Researcher: The target is the HxsD-like protein from a Myxococcales bacterium, possibly just one domain of it.

Target sequence: MTQLRFHRELYHPEAVAEALSAFAAYAELTRADDDDAIVVEVAPRYPRHARRIVGELQNYALAKTIDRGGAR

Starting antibody Fv, numbered sequentially along each chain: VH: QVQLVQSGAEVKKPGASVKVSCRASGYTFNKMAMSWVRQAPGQGLEWMGWIFPKVGTTDYSQKLQGRVTMTTDTSTNTVYMELRTLQSDDTAVYYCAREKFGTSDDDDDEGLDVWGQGTTVTVSS VL: DVVMTQSPLSLPVTLGQPASISCRSSQSLLHSNGNNYLNWFQQGPGQSPRRLIYKASNRASGVPDRFSGSGSGTDFTLKISRVEAEDVGVYYCMQSLESQDTFGGGTKVEIK

This is the structural model for those sequences.
């Protein structure tokens, strides 16, 4: 299980939500936010693809943040 | 029932490209991965790469990196495999195969559980 | 890369008799979750491959119980307890622990 922090200065919250929805098929995702970040516990369903899933989830959230004009 | 139906046979000249389709039905397309595997005449199976259809994420075999592209059309539940700069040793039957994963409960089933019928690609001068 | 080595390359068999195919990996296929990520497939003449065994020893749905898989780590075996005519074809092992899936070279099973 890997913990990811999506810092609110860097990621749009709706972009993160979109990324979590897209990757829910490939990982168990548990969200627990704090003041600075959206915090996600990631448990990939495919052991051999685990590192790729974690990395691509972050890339997807960033790309969607950019599409929305940034974190704000 | 789960089916993977591939596009028909192709004959190509060296240097051309081929794009093979794999249409999925009978399951939730976006919830599983898809691999492509090829088999040259009289040879064994060679894994080419996989795609996560929901997000379009791919990984390719190192041998084919730079020549292969896998894409999806989620509106038609179809995966495409394009192989560029074809040579005679790319002559093979190309298969798509669904990669299943186990659920969190008692279902341990995972792996390449459903295969397409195969698409013969012949590269000849 | 994980190299998968199968033996024998060719296995002539008699109907009703047992058959055994070996697969050896260059690296352990045992994951920290306790599973061995080793698969077995059968490809009949002119057919697509069909999965027989996943995680070293689990039969896929619809696979007859005359097929069994065993082994752990680097050494794995597929057994057919009583060979039937439809069992002819080429059998492949495949590791699925590392992201670059790799197949063994195949074992051709033929009726004598």

Modeller: All structures and binding effects here are computed predictions, not laboratory measurements.

Researcher: What is the expected effect of heavy W50N on binding?

Modeller: It is expected to enhance binding. In CDR-H2, Trp50 lies against target His49 and Arg52 but hydrogen-bonds only to the histidine. The smaller asparagine bonds to both, which probably suits this polar patch better than a large ring. This becomes the working design.

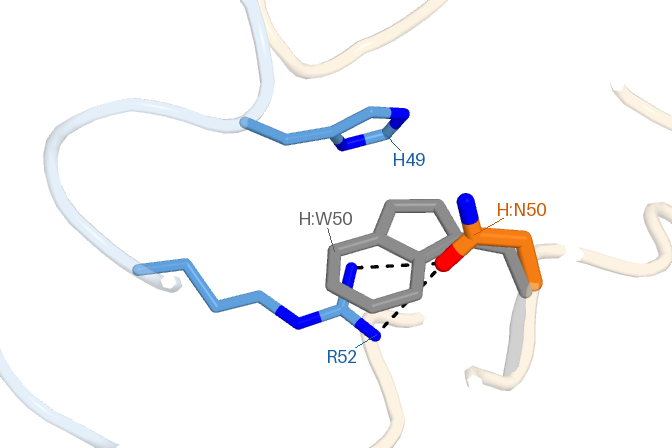
Heavy W50N beside target His49 and Arg52, with the old side chain gray, the new one orange and target residues blue. Each close-up shows one of several predicted models, with close polar atoms joined by dashes; the discussion ignores those that don't recur across predictions.

Researcher: Is the variant with heavy F52E + D59Y + G102E and light S99W worse at binding than the working design?

Modeller: Yes, it is predicted to be far worse, and is dropped. No reliable complex emerges, so the new contacts are unknown. Heavy Phe52 normally touches target Tyr26, His49, Arg52 and Ile53, and a charge may sit badly in that partly nonpolar spot, but no single change can be blamed.

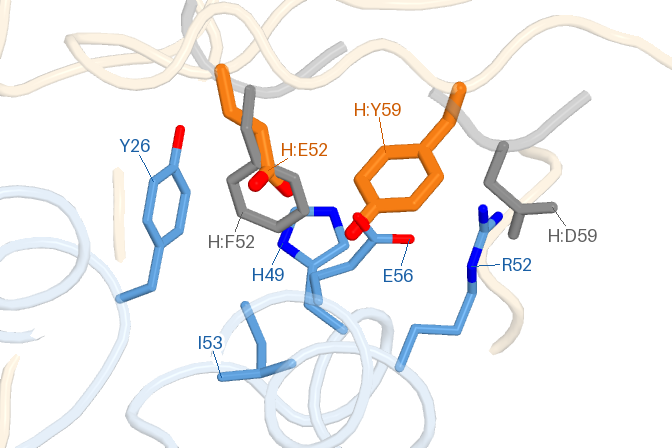
Heavy F52E + D59Y with target Tyr26, His49, Arg52, Ile53 and Glu56.

Researcher: In which direction does heavy F52M + V55T + E110W with light D101Q push binding?

Modeller: Steeply downward in the prediction, again without a trustworthy placement, so the working design stands. The variant alters two hydrophobic CDR-H2 contacts and removes the charge that pairs light Asp101 with target Arg48. Their effects cannot be separated.

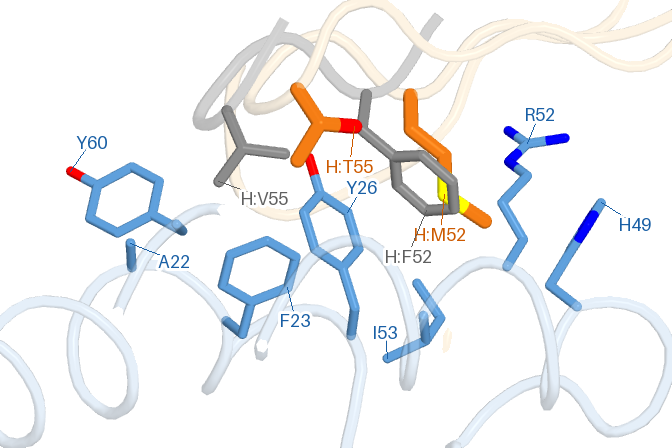
Heavy F52M + V55T with target Ala22, Phe23, Tyr26, His49, Arg52, Ile53 and Tyr60.

Researcher: I only have budget for variants that improve binding. Does heavy F101L qualify?

Modeller: It qualifies; predicted binding goes up, and it is kept. In CDR-H3, Phe101 meets target Tyr26, Arg45 and Tyr46, while leucine retains only Tyr26. However, light Tyr37 and Ser96 now reach target Tyr46, the serine with a hydrogen bond. Removing the ring may let the light chain close in.

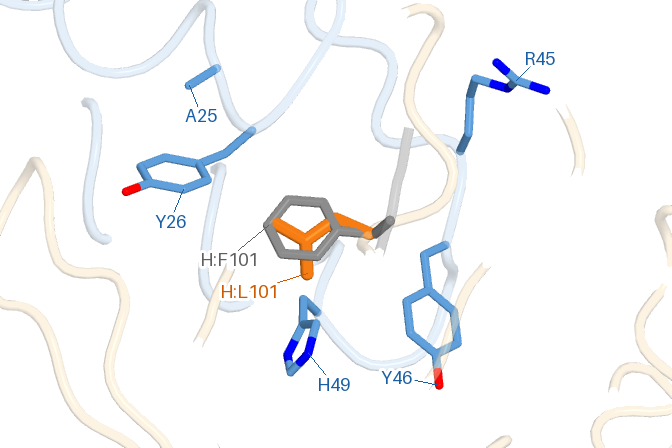
Heavy F101L with target Ala25, Tyr26, Arg45, Tyr46 and His49.

Researcher: Up, down or flat: binding after heavy V55T alone?

Modeller: Down, as modelled, so valine stays. This CDR-H2 residue rests against target Ala22, Phe23, Tyr26 and Tyr60. Threonine has a similar shape but loses Tyr26, and its hydroxyl may be less suited to that hydrophobic surface. A new hydrogen bond from heavy Thr57 to target Glu56 does not make up the difference.

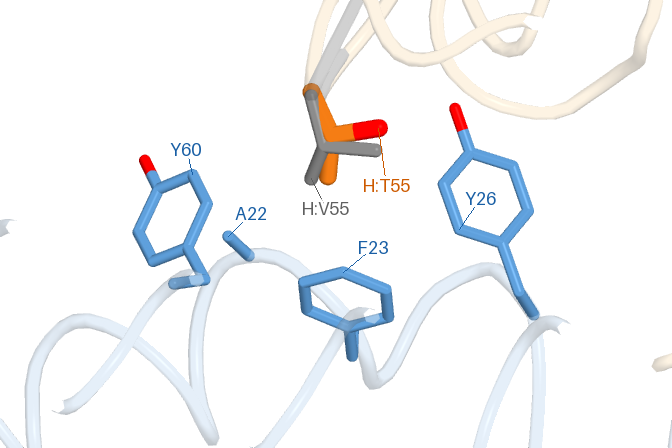
Heavy V55T with target Ala22, Phe23, Tyr26 and Tyr60.

Researcher: With heavy F52L + V55T + L101P + D106P, does the binder become less sticky?

Modeller: No, it is predicted to become stickier, and all four changes are carried forward. Leu52 keeps target Tyr26 and Arg52 but gives up His49 and Ile53, while Thr55 holds Ala22 and Phe23. Pro101 trades target Tyr26 for Arg45 and Tyr46, which heavy Ala33 now engages too. Position 106 makes no lasting contact either way. The prolines might stiffen CDR-H3, but no change earns individual credit, and V55T was unfavorable alone.

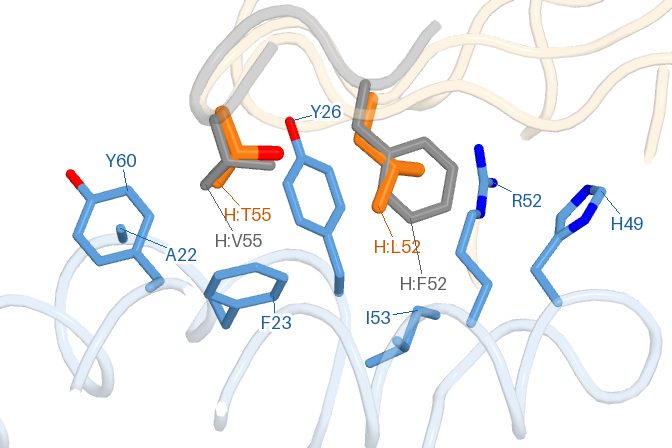
Heavy F52L + V55T with target Ala22, Phe23, Tyr26, His49, Arg52, Ile53 and Tyr60.

Researcher: What should heavy T55F do to binding?

Modeller: It is expected to diminish binding, so threonine stays. The ring reaches target Tyr26 and Tyr60 and keeps Phe23, but leaves Ala22. Heavy Lys54 also loses its backbone hydrogen bond to target Tyr26, and heavy Asp59 parts from target Arg52. The bulk may disturb the loop's fit.

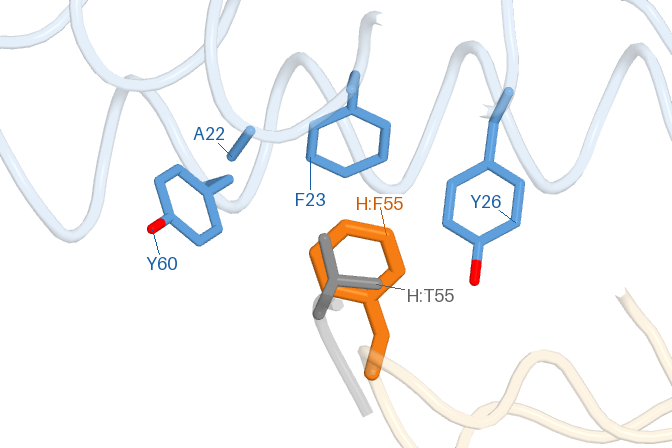
Heavy T55F with target Ala22, Phe23, Tyr26 and Tyr60.

Researcher: Does the light Y37P variant bind worse than the working design?

Modeller: Yes, the prediction is worse, and it is set aside. This CDR-L1 tyrosine lies against target Pro47, a favorable kind of ring-to-ring contact that the replacement cannot sustain. That loss probably outweighs a new salt bridge between light Glu98 and target Arg51.

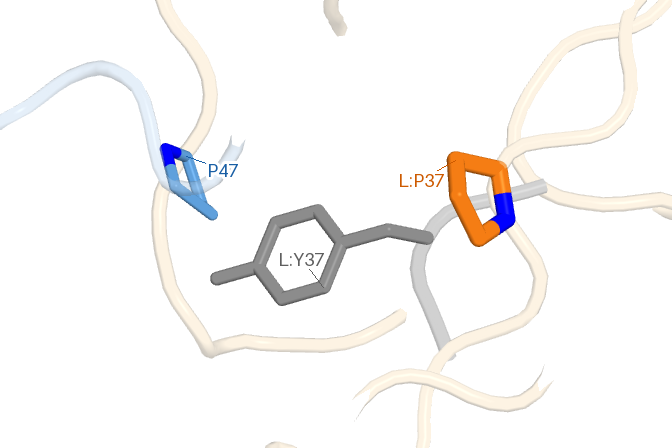
Light Y37P beside target Pro47.

Researcher: Which way does heavy A33P move binding?

Modeller: Downward, by the prediction, so alanine remains. In CDR-H1, Ala33 touches target Tyr46 and makes a hydrogen bond with it involving the backbone. Proline keeps the contact but loses the bond, plausibly because it has no backbone NH to donate.

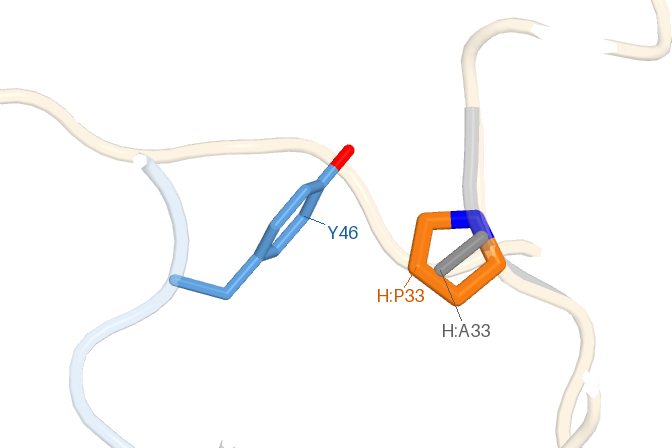
Heavy A33P beside target Tyr46.

Researcher: Does heavy L52V qualify as an improvement?

Modeller: It doesn't; predicted binding falls sharply, and leucine stays. Leu52 contacts target Tyr26 and Arg52, whereas the valine variant yields no dependable binding arrangement. Valine is shorter and branches nearer the backbone, so it may fail to fill that space.

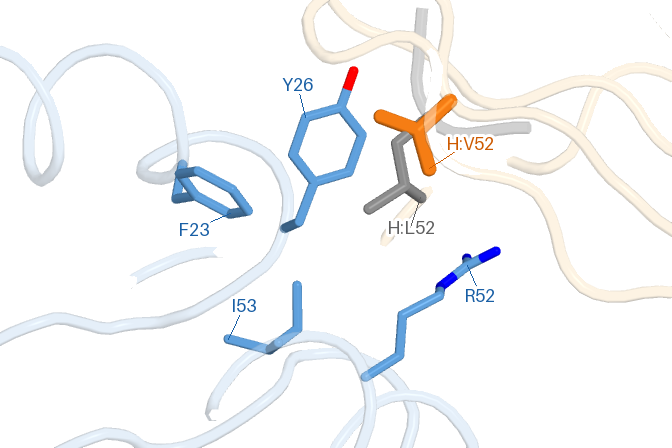
Heavy L52V with target Phe23, Tyr26, Arg52 and Ile53.

Researcher: After heavy T55K, is binding up, down or flat?

Modeller: Far down in the model, so it is rejected. Lysine keeps target Phe23 and reaches Tyr60 but loses Ala22, as phenylalanine did. A long, charged side chain probably fits poorly on this hydrophobic patch.

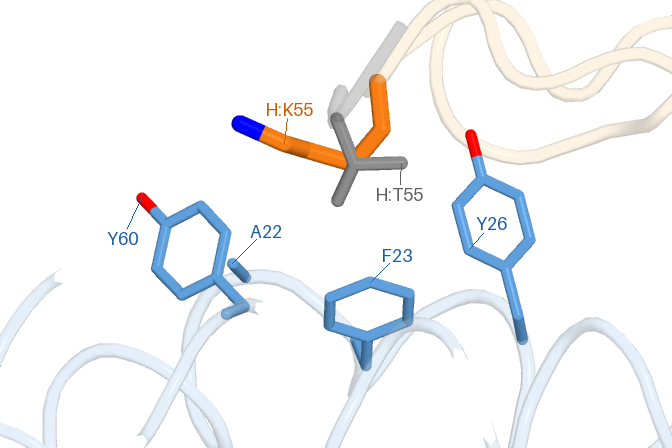
Heavy T55K with target Ala22, Phe23, Tyr26 and Tyr60.

Researcher: Does heavy T103D make the binder less sticky?

Modeller: Yes, less sticky as computed, and it is not kept. In CDR-H3, Thr103 only grazes target Arg45. Aspartate might seem a natural partner for that arginine, but it ends up near target Glu28, where like charges probably repel.

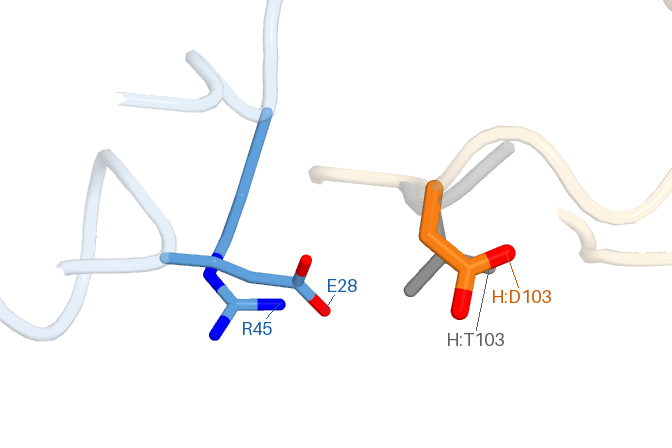
Heavy T103D with target Glu28 and Arg45.

Researcher: What effect is expected from heavy T57R?

Modeller: Weaker binding is expected, so the working design is unchanged. Both threonine and arginine at this CDR-H2 position touch target Glu56, and the arginine forms no salt bridge with it. The contacts don't explain the decline.

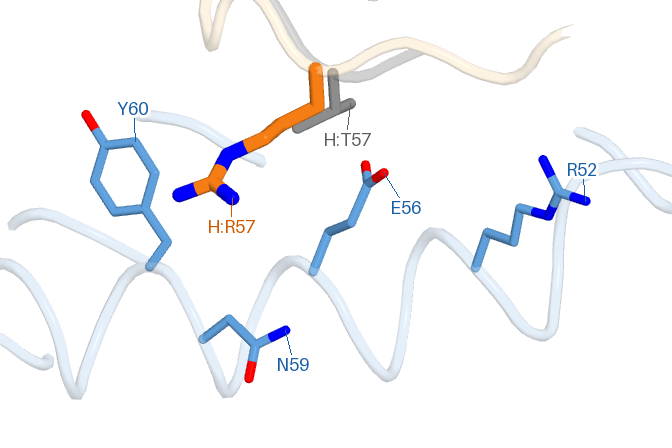
Heavy T57R with target Arg52, Glu56, Asn59 and Tyr60.

Researcher: Is heavy T57N a worse binder than the working design?

Modeller: No, it is predicted to be better, and it is adopted. Asparagine keeps the contact with target Glu56 and adds hydrogen bonds to it and to target Arg52, although heavy Thr58 loses its own bond to that arginine. An amide both donates and accepts, which probably lets it bridge these opposite charges.

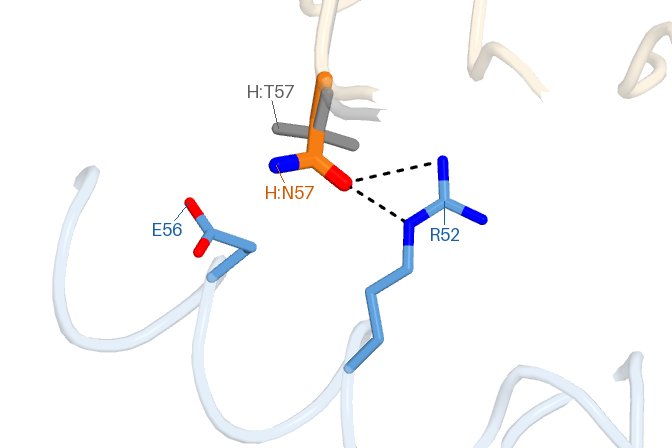
Heavy T57N with target Arg52 and Glu56.

Researcher: Where does heavy L52Y push binding?

Modeller: Strongly downward in the prediction, so leucine is retained. Tyrosine adds target His49 and Ile53 to Tyr26 and Arg52, while heavy Asn50 loses its close fit against target His49. Phenylalanine made the same contacts earlier, so the added hydroxyl or the altered surroundings may be responsible. The contacts alone don't account for so large a drop.

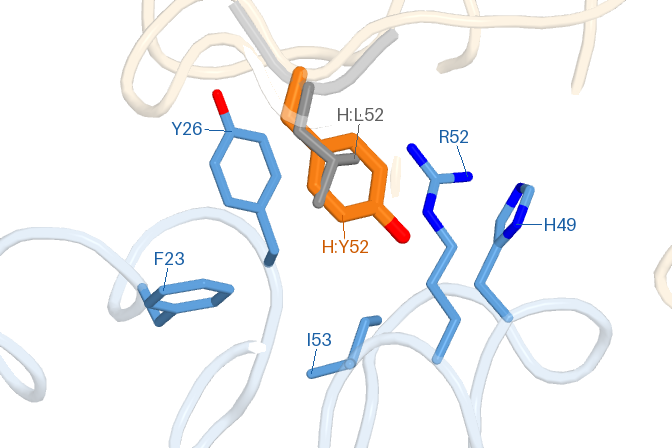
Heavy L52Y with target Phe23, Tyr26, His49, Arg52 and Ile53.

Researcher: Would light L97G earn a place in my budget?

Modeller: It wouldn't; modelled binding goes down, and it is discarded. Leucine and glycine both merely brush target Pro47 and Arg48, so the contacts offer no explanation. Glycine may make CDR-L3 too flexible.

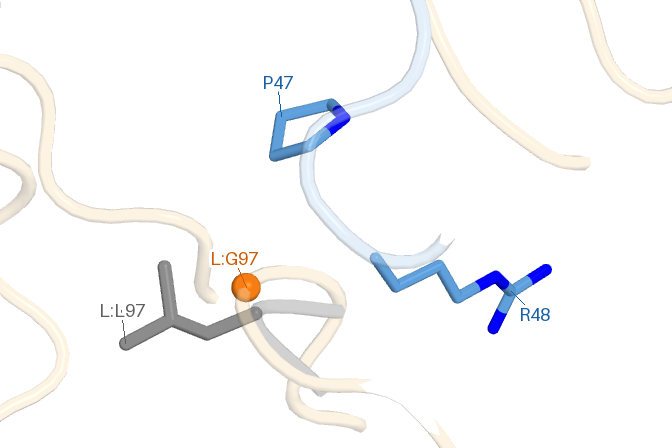
Light L97G with target Pro47 and Arg48.

Researcher: Which design is best overall?

Modeller: The one carrying heavy W50N + F52L + V55T + T57N + F101P + D106P, with the light chain unchanged. It is predicted to bind far better than the start, with a confidently modelled interface.

Its sequence is: VH: QVQLVQSGAEVKKPGASVKVSCRASGYTFNKMAMSWVRQAPGQGLEWMGNILPKTGNTDYSQKLQGRVTMTTDTSTNTVYMELRTLQSDDTAVYYCAREKPGTSDPDDDEGLDVWGQGTTVTVSS VL: DVVMTQSPLSLPVTLGQPASISCRSSQSLLHSNGNNYLNWFQQGPGQSPRRLIYKASNRASGVPDRFSGSGSGTDFTLKISRVEAEDVGVYYCMQSLESQDTFGGGTKVEIK

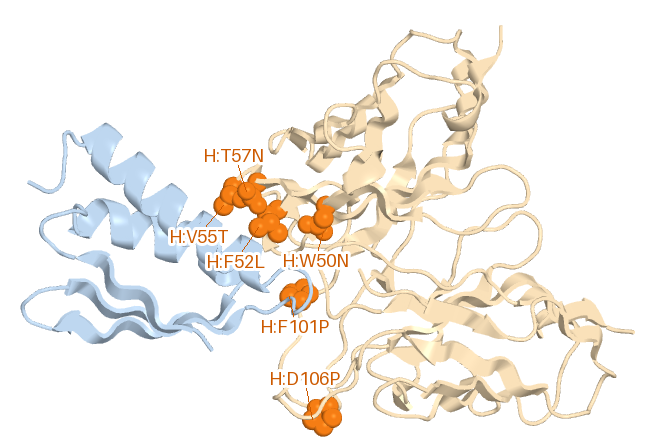
The whole final complex, with the target pale blue, the binder pale orange and side chains that differ from the start as orange spheres.

Researcher: What does this target want from a binder?

Modeller: Along the target's helices, the predictions favor moderately sized side chains. Heavy Leu52 meets target Tyr26 and Arg52, and heavy Thr55 covers target Ala22, Phe23 and Tyr60, though threonine succeeds only alongside other changes. The polar stretch of target His49, Arg52 and Glu56 favors short amides, at heavy 50 and 57.

The target's loop from Arg45 to His49 is held by heavy Ala33 with its free backbone NH, compact heavy Pro101, and the ring of light Tyr37. Heavy Glu99 supplies a negative charge for target Arg48, which also bonds with the CDR-L3 backbone.

The predictions disfavor valine or tyrosine at heavy 52, phenylalanine or lysine at heavy 55, arginine at heavy 57, and an acid at heavy 103 near target Glu28. They also argue against proline at heavy 33 or light 37, and glycine at light 97.